Side-chain changes in an antibody Fv against a phage tail assembly protein

The target is a phage tail assembly protein from Campylobacter.

Target sequence, possibly a single domain: MAKAKSNVVEENGNQYTVIALSDGREIKIRHPKGKDLRFAMNGSGGNDADIVFKLSSTLTCLSLDELDELQAKDCSLIIKEVAAFLA

Starting Fv, numbered sequentially along each chain: VH: QVQLVQSGAEVKKPGASVKVSCKGSGYKASYATIHWVRQAPGQRLEWIGEIFMLIADTYYNQKFKGRVTLTVDISASTAYMELSSLRSEDTAVYYCAREGTGVGEPGALDVWGQGTLVTVSS VL: DVVMTQSPLSLPVTPGEPASISCRSSQSLLDSNGKNYLNWYLQKPGQSPQLLIYGASNRASGVPDRFSGSGSGTDFTLKISRVEAEDVGVYYCMQDLDWPDTFGQGTKVEIK

Structure prediction before any mutation:
């Protein structure tokens, strides 16, 4: 019915996209810098999904294991928001 | 430069299925979300569904649930829409469109394919 | 589903004159962050739709500044300050706040 909503907030000179997960938890996604992309690409072999999952882990401060344990639609929401920075 | 190119027109009989392709170029297709929209003759545009290409995450208009399947082939930068159990009222031009990526403002459809006419007649 | 209603449905104009198109939604398109989820598209004769305005008032890339969008909540307006021959076609508003995305009926703009 309703689409997930997001907003942008600023804290201490950094911008974040804030999204709500299905369980009501709010996740902050830090807007990436070049160094974040470089770290995400390192060791990923050009695999787009690996790059986006690694970047998502960095920008949310959730481990890859924590991302893996989210409900699929919640993980997808995070991944889509992060991929948009790269599109 | 940024382009969506769709497969050619189709003529189908009622009860058949159709699969329309949408190939993207000039941008990183795997990170994009592709929408499908149709326009029957003389009618308004009607949203069918969307797919986030990277992981094939889909949302469908409930009016088409059970008849529409959206899929992707990432290696070909191509999205597909398959519509089954065709009826004469499914005669329409079918468009694919890319979701724009403005910071904090997703949703607007900033690039459209050329459209694919699907005609369903007995 | 959110119902989108446009007026007028037909709008003959003289080149050089202004044009105004109204779009009303059956529910507010304004979210808690102050964003309006309303877009405008132009479908020129024989062509695919093209994005003109997103977020109620933001011009898409390459769209001339004679096009402007305004409004909030349930009432929105697209204005063309001076209509040109290449502006003919059908104009659609669309909401993208809730699934499914829904479009207005279209407003056909033509030169009289």
């Amino acid at each position: 019915m309703a689409k997930a909503k997001s907003n942008v907030v600023e804290e201490n000179g950094n911008q974040y996209t804030v999204i709500a997960l299905s369980d009501g938890r709010e996740i902050k996604i830090r807007h990436p810098k070049g160094k974040d992309l470089r770290f995400a690409m390192n060791g990923s072999g050009g695999n787009d999904a690996d790059i986006v999952f690694k970047l998502s882990s960095t920008l949310t401060c959730l481990s890859l294991d924590e991302l893996d344990e989210l409900q699929a639609k919640d993980c997808s929401l995070i991944i889509k928001e992060v991929a948009a920075f790269l599109a | 430069q940024v382009q969506l190119v769709q497969s050619g027109a189709e003529v189908k009989k009622p009860g058949a299925s159709v699969k329309v392709s949408c190939k993207g170029s000039g941008y990183k297709a795997s990170y994009a979300t592709i929408h499908w929209v149709r326009q029957a003759p003389g009618q308004r545009l009607e949203w069918i569904g969307e797919i986030f290409m990277l992981i094939a995450d889909t949302y469908y208009n409930q009016k088409f649930k059970g008849r529409v399947t959206l899929t992707v082939d990432i290696s070909a930068s191509t999205a597909y829409m398959e519509l089954s159990s065709l009826r004469s009222e499914d005669t329409a031009v079918y468009y694919c469109a890319r979701e724009g990526t403005g910071v904090g403002e997703p949703g607007a459809l900033d690039v459209w394919g050329q459209g694919t006419l699907v005609t369903v007649s007995s | 589903d959110v119902v989108m209603t446009q007026s007028p449905l037909s709008l003959p104009v003289t080149p050089g004159e202004p044009a105004s198109i109204s779009c009303r939604s059956s529910q507010s398109l304004l979210d808690s962050n102050g964003k309006n989820y309303l877009n405008w598209y132009l479908q020129k004769p024989g062509q695919s739709p093209q994005l003109l305005i997103y977020g109620a008032s933001n011009r898409a890339s390459g769209v001339p500044d004679r096009f402007s969008g305004s409004g909030s909540g349930t009432d929105f307006t697209l204005k063309i300050s001076r209509v040109e021959a290449e502006d003919v076609g059908v104009y659609y508003c669309m909401q993208d706040l809730d699934w499914p995305d829904t479009f207005g009926q279209g407003t056909k703009v033509e030169i009289k």

Every structure and outcome described here is computed, and none rests on a measurement.

Variant 1. Light-chain D98E lengthens an acidic CDR-L3 residue that lies against target M1 and A2. Predicted binding is essentially unchanged, and the starting design remains the baseline. Glutamate touches the same two residues, so the extra methylene appears to add nothing.

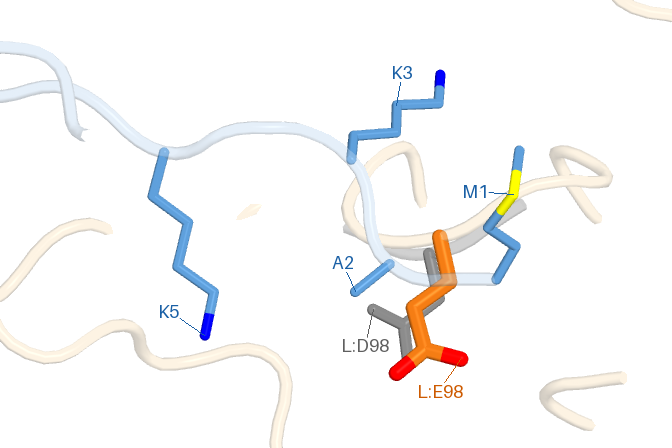
Light-chain D98E, with the old side chain in gray, the new one in orange, and target M1, A2, K3 and K5 in blue. In every panel, a dashed line is a polar contact in that particular model; the text goes by what most predictions agree on, which may be fewer bonds.

Variant 2. Heavy-chain K28R replaces the CDR-H1 lysine that forms a salt bridge with target D48. The variant is level with the baseline by the score and is not kept. Arginine makes the same bridge, suggesting that either positive group serves.

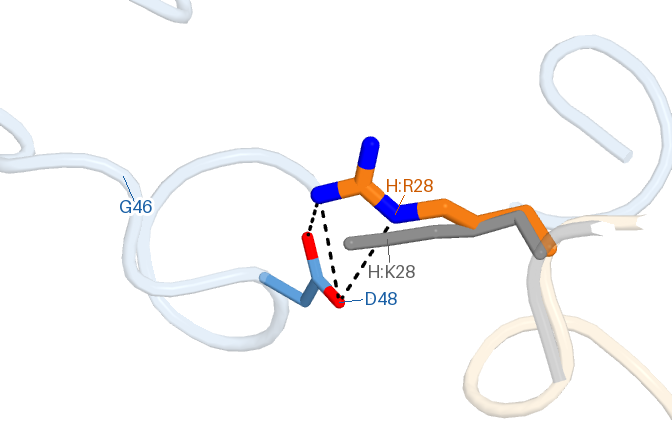
Heavy-chain K28R beside target G46 and D48.

Variant 3. Heavy-chain F52W enlarges the CDR-H2 ring that rests on helical target residues I79, K80 and A83. The variant is predicted to bind worse. Tryptophan keeps I79 and K80 but leaves A83. Heavy-chain Y31 gains a hydrogen bond to the target D48 backbone, while heavy-chain S30, L54 and D57 lose contacts with target D48, V52 and S76, respectively. The larger ring probably unsettles its neighbors.

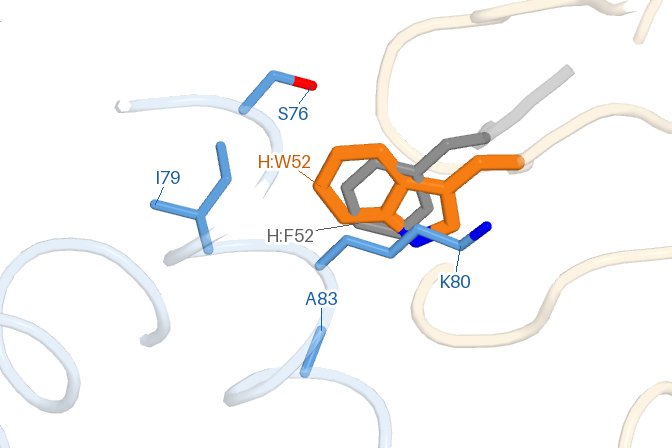
Heavy-chain F52W with target S76, I79, K80 and A83.

Variant 4. Heavy-chain F52Y adds a hydroxyl to that ring, and heavy-chain D57I replaces an aspartate that pairs with target K73 and hydrogen-bonds to target S76. Predicted binding is weaker. Tyrosine contacts only K80, and isoleucine merely grazes S76. Reduced packing, lost polar bonds or both could be responsible.

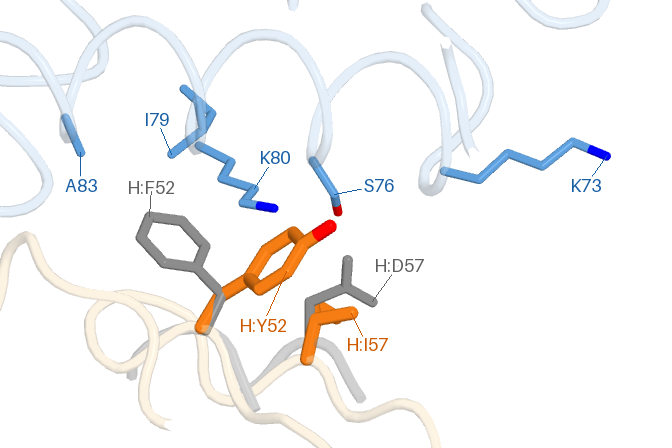
Heavy-chain F52Y and D57I with target K73, S76, I79, K80 and A83.

Variant 5. Heavy-chain I55R puts a long, charged side chain where CDR-H2 leans on target S76. The modelled interface deteriorates. Yet arginine hydrogen-bonds to S76 and reaches target I79, and heavy-chain Y31 gains a bond to the target D48 backbone. These contacts do not explain the decline, though drawing a charge out of water may be costly.

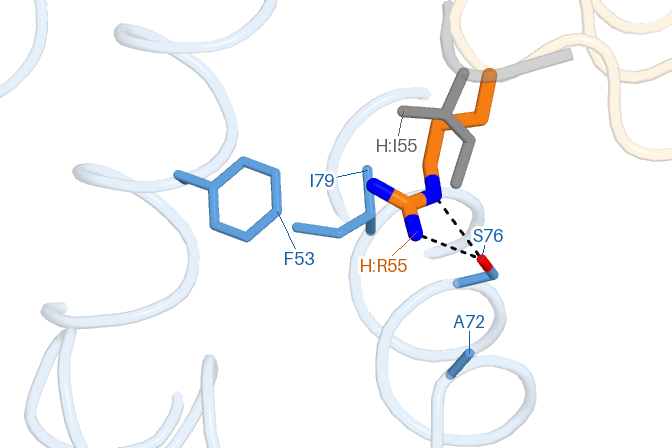
Heavy-chain I55R among target F53, A72, S76 and I79.

Variant 6. Heavy-chain F52L and T58A accompany light-chain N33R and L97A. Beforehand, F52 sits on its helical patch, N33 touches target N7, and the backbones of T58 and L97 bond to target K73 and K5, respectively. The combination is expected to hurt. L52 misses target A83, A58 has no stable contact, R33 moves to target V8, and A97 bonds backbone to backbone with target K3. No single change can be blamed.

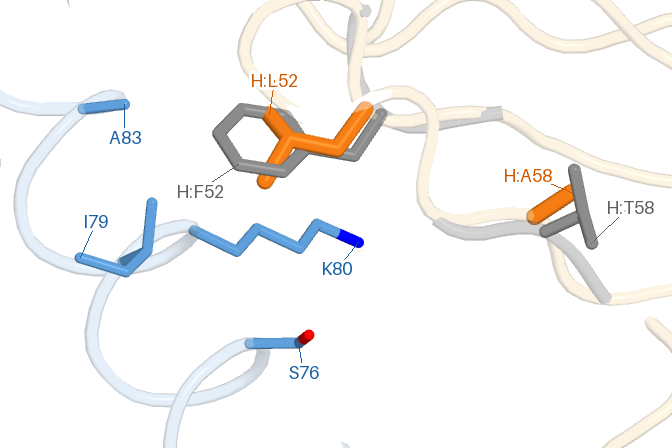
Heavy-chain F52L and T58A with target S76, I79, K80 and A83.

Variant 7. Heavy-chain G107D alters a CDR-H3 glycine with no lasting target contact, while light-chain D98A trims the residue against target M1 and A2. The pair is predicted to bind better and enters the baseline. A98 only brushes target M1, A2 and K3, D107 has no regular partner, and heavy-chain T33 switches from packing against target K80 to hydrogen-bonding with it. The contacts do not reveal which change matters.

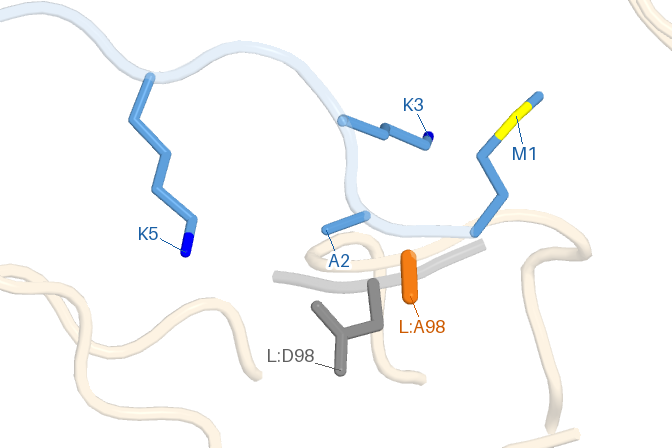
Light-chain D98A near target M1, A2, K3 and K5.

Variant 8. Light-chain D31H replaces a CDR-L1 aspartate that lies against target K5 and forms a salt bridge with it. Predicted binding is stronger, and H31 is carried forward. Histidine keeps the packing without the bridge, and the backbone of light-chain D96 gains a hydrogen bond to K5. The lysine may settle into a position worth more than the lost charge pair.

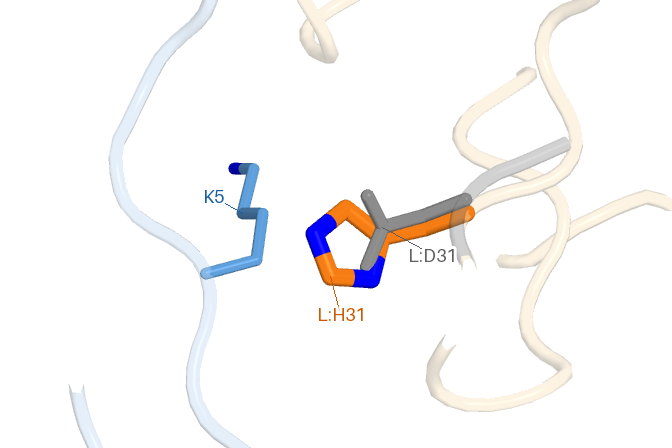
Light-chain D31H beside target K5.

Variant 9. Heavy-chain Y31F, L54F and G102V join light-chain D96F. Y31 hydrogen-bonds to target D48 and covers target V52, A83, L86 and A87, while L54 meets target D48, A49 and V52. G102 grazes target A84, and the D96 backbone bonds to target K5. The variant is far inferior by the score. F31 loses the hydrogen bond and A87, F54 adds target I79, V102 has no stable contact, and F96 keeps the backbone bond. Losses elsewhere include the bridge from heavy-chain E50 to target K80, so the added bulk may disturb the overall fit.

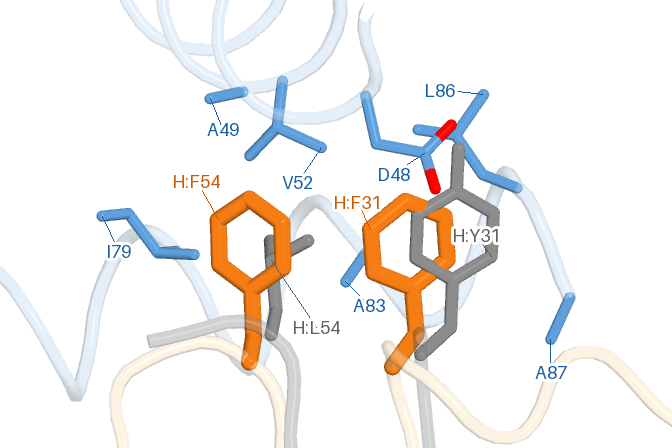
Heavy-chain Y31F and L54F with target D48, A49, V52, I79, A83, L86 and A87.

Variant 10. Light-chain H31W enlarges the ring on target K5. Light-chain W99P replaces a tryptophan that covers target M1, A2 and K3 and shares a backbone hydrogen bond with M1. Predicted binding is much weaker. W31 still meets K5, but P99 disengages, and light-chain L97 loses its backbone bond to K3. Proline lacks both an aromatic surface and a backbone NH, a plausible cause, although W31 may contribute.

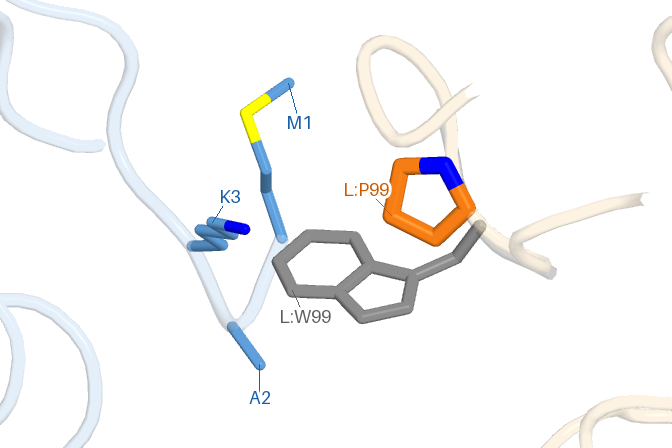
Light-chain W99P with target M1, A2 and K3.

Variant 11. Heavy-chain K28H changes the salt-bridge partner of target D48, and light-chain H31Q changes the ring on target K5. The variant is predicted to bind worse. H28 touches and hydrogen-bonds to D48, while Q31 stays against K5. A mostly neutral histidine may substitute poorly for lysine, but the two effects cannot be separated.

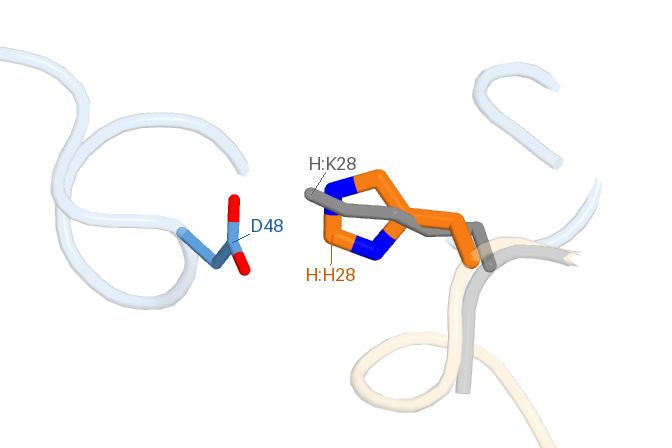
Heavy-chain K28H beside target D48.

Variant 12. Heavy-chain F52Q and E99Y replace the ring and a salt-bridging acid at target K80, while light-chain H31F and Y37R replace two residues against target K5. The result is far inferior by the score. The complex cannot be modelled reliably, so the new contacts are unknown. Disturbing the surroundings of both lysines at once may be the cause.

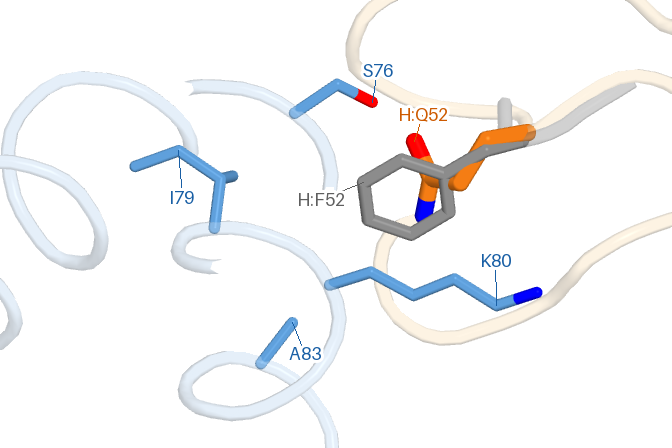
Heavy-chain F52Q, overlaid on the baseline pose, with target S76, I79, K80 and A83.

Variant 13. Heavy-chain F52I exchanges the ring on target I79, K80 and A83 for a branched aliphatic group. The modelled interface deteriorates sharply. Isoleucine retains only K80, heavy-chain T33 reverts from hydrogen-bonding to packing there, and heavy-chain S30 and D57 lose some packing. Hydrophobicity alone seems insufficient; together with variant 3, this points to a preference for phenylalanine's size and flat shape.

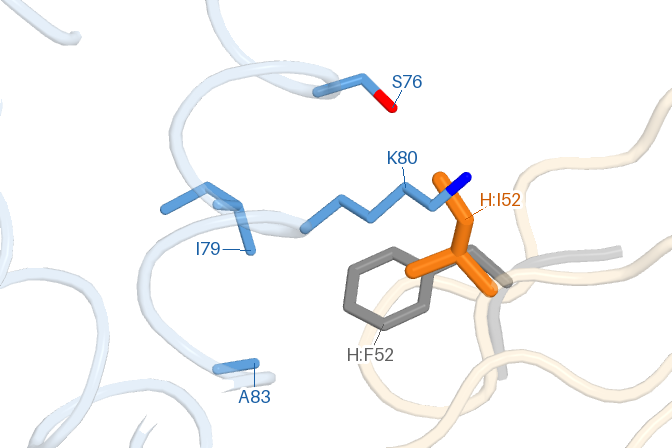
Heavy-chain F52I with target S76, I79, K80 and A83.

Variant 14. Light-chain H31D and A98D restore two starting residues, where histidine rests on target K5 and alanine skims target M1, A2 and K3. The reversal is expected to hurt. D98 again lies against M1 and A2, and D31 touches K5 without a salt bridge. The backbone bond to K5 passes from light-chain D96 to L97. This agrees with variant 8, in which histidine appears to help position the lysine.

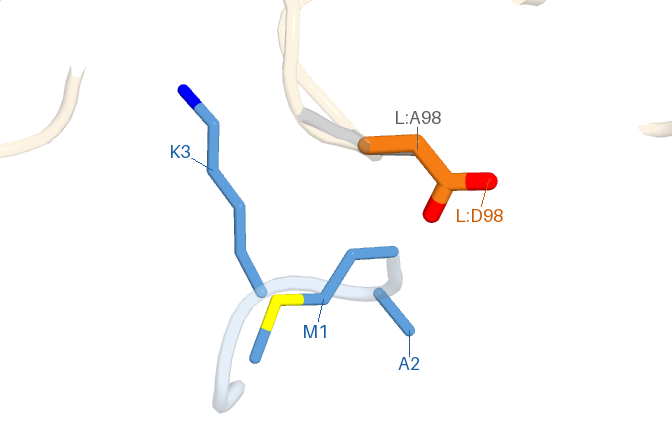
Light-chain A98D with target M1, A2 and K3.

Variant 15. Heavy-chain G102K adds a long side chain where CDR-H3 just reaches target A84. Predicted binding stays about the same, and the baseline stands. Lysine finds no lasting partner and probably faces solvent. Heavy-chain T33 loses its hydrogen bond to target K80, which suggests that this bond counts for little.

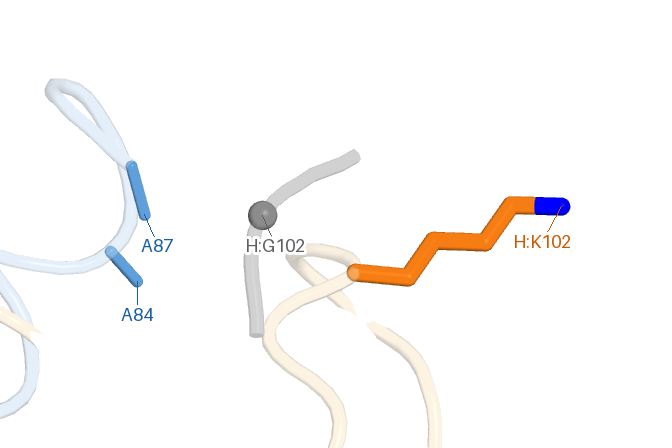
Heavy-chain G102K near target A84 and A87.

Variant 16. Heavy-chain E99D shortens the acid paired with target K80. Light-chain N33I, Y37H and W99S replace residues that engage, respectively, target S6 and N7, target K5, and target M1 to K3. The variant is predicted to bind far worse. D99 pairs with target K3 instead, I33 keeps packing but loses the hydrogen bond to the S6 backbone, H37 shifts to target A4, and S99 scarcely reaches M1. Light-chain D96 and L97 also lose their backbone bonds to the target. The changes together seem to loosen the hold on its N-terminal segment.

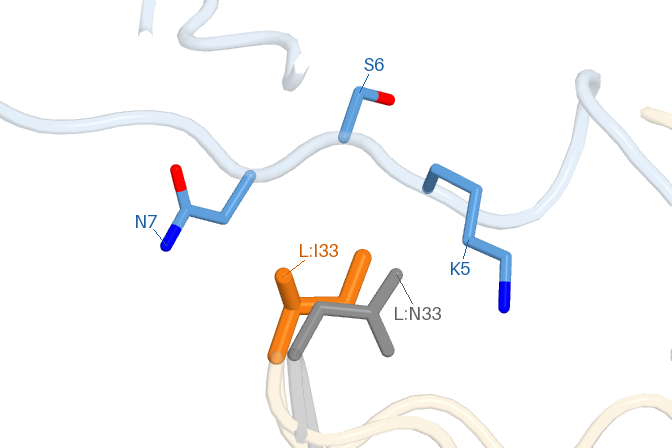
Light-chain N33I with target K5, S6 and N7.

Variant 17. Light-chain H31D and A98D return, now with heavy-chain I55V and light-chain W99Y. In the baseline, I55 touches target S76, H31 meets target K5, and W99 covers target M1 to K3, which A98 brushes. The variant ties the baseline by the score and is not adopted. Y99 keeps the backbone bond to M1 and contacts M1 and K3, V55 lightly touches target F53, S76 and I79, and the aspartates pack as in variant 14. Since those two reversals alone are predicted to hurt, I55V, W99Y or both probably compensate.

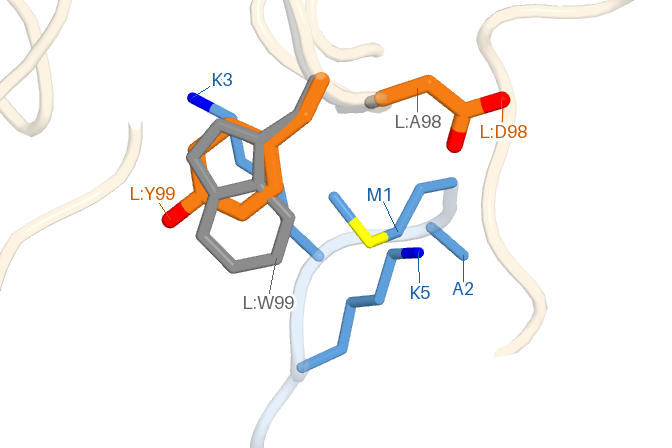
Light-chain W99Y and A98D with target M1, A2, K3 and K5.

Variant 18. Heavy-chain I55V, T101H and A108R are combined with light-chain W99Y. I55 and W99 start with the contacts just described, T101 grazes target A87, and A108 has no stable partner. The modelled interface improves, and all four changes are kept. H101 lies against target K80 and hydrogen-bonds to target E81, V55 and Y99 behave as in variant 17, and R108 remains unengaged. Heavy-chain T33 and E50 lose their polar bonds to K80, and heavy-chain F52 leaves target A83. The histidine contacts and the V55 and Y99 pair may outweigh these losses, but no change is isolated.

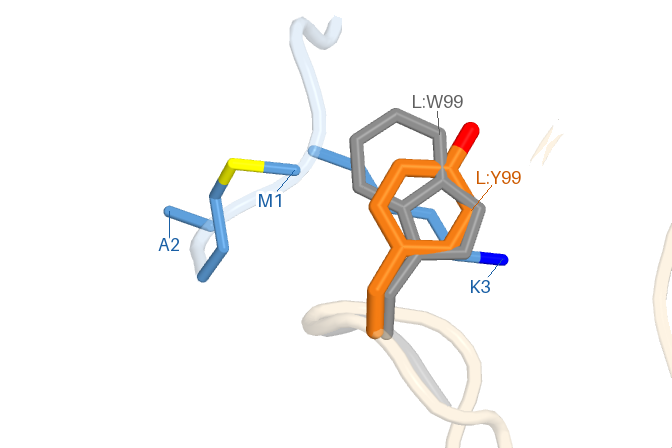
Light-chain W99Y with target M1, A2 and K3.

Variant 18 is the best design overall, with a confidently modelled interface and predicted binding far stronger than at the start. It carries heavy-chain I55V, T101H, G107D and A108R, and light-chain D31H, D98A and W99Y. In this model, heavy-chain D107 forms a salt bridge with target K5.

Final sequence: VH: QVQLVQSGAEVKKPGASVKVSCKGSGYKASYATIHWVRQAPGQRLEWIGEIFMLVADTYYNQKFKGRVTLTVDISASTAYMELSSLRSEDTAVYYCAREGHGVGEPDRLDVWGQGTLVTVSS VL: DVVMTQSPLSLPVTPGEPASISCRSSQSLLHSNGKNYLNWYLQKPGQSPQLLIYGASNRASGVPDRFSGSGSGTDFTLKISRVEAEDVGVYYCMQDLAYPDTFGQGTKVEIK

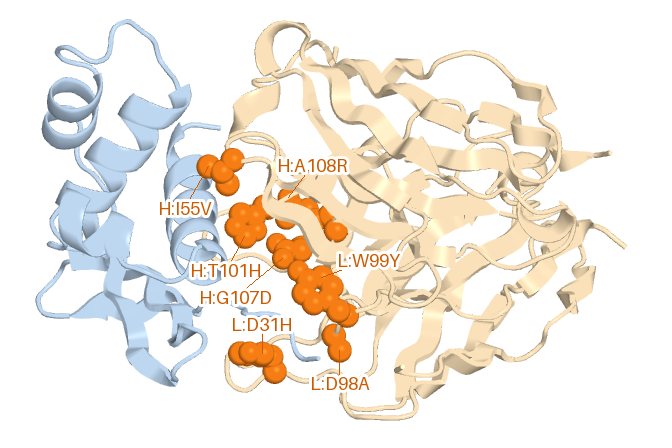
The final complex, with the target in pale blue, the binder in pale orange, and side chains that differ from the start as orange spheres.

The predictions favor a binder that holds both the target's helices and its N-terminal segment. On the helices, heavy-chain Y31, F52 and L54 supply aromatic and aliphatic packing, and phenylalanine is preferred at position 52 over tryptophan or isoleucine. Complementary charges surround them: lysine or arginine at heavy-chain 28 for target D48, heavy-chain D57 for target K73, and heavy-chain E99 for target K80. Heavy-chain H101 adds a hydrogen bond to target E81, and heavy-chain V103 covers target A84 and F85.

Along the N-terminal segment, the models favor an aromatic residue at light-chain 99 and backbone hydrogen bonds from light-chain 96, 97 and 99. Light-chain D101 pairs with target K3, light-chain N33 bonds to target S6, and light-chain H31 and Y37 join heavy-chain D107 around target K5.

The predictions argue against arginine at heavy-chain 55 and aspartate at light-chain 31, even though each can form a polar contact. With less certainty, because the changes come in groups, they also discourage proline or serine at light-chain 99 and breaking the charge pairs at heavy-chain 28, 57 and 99.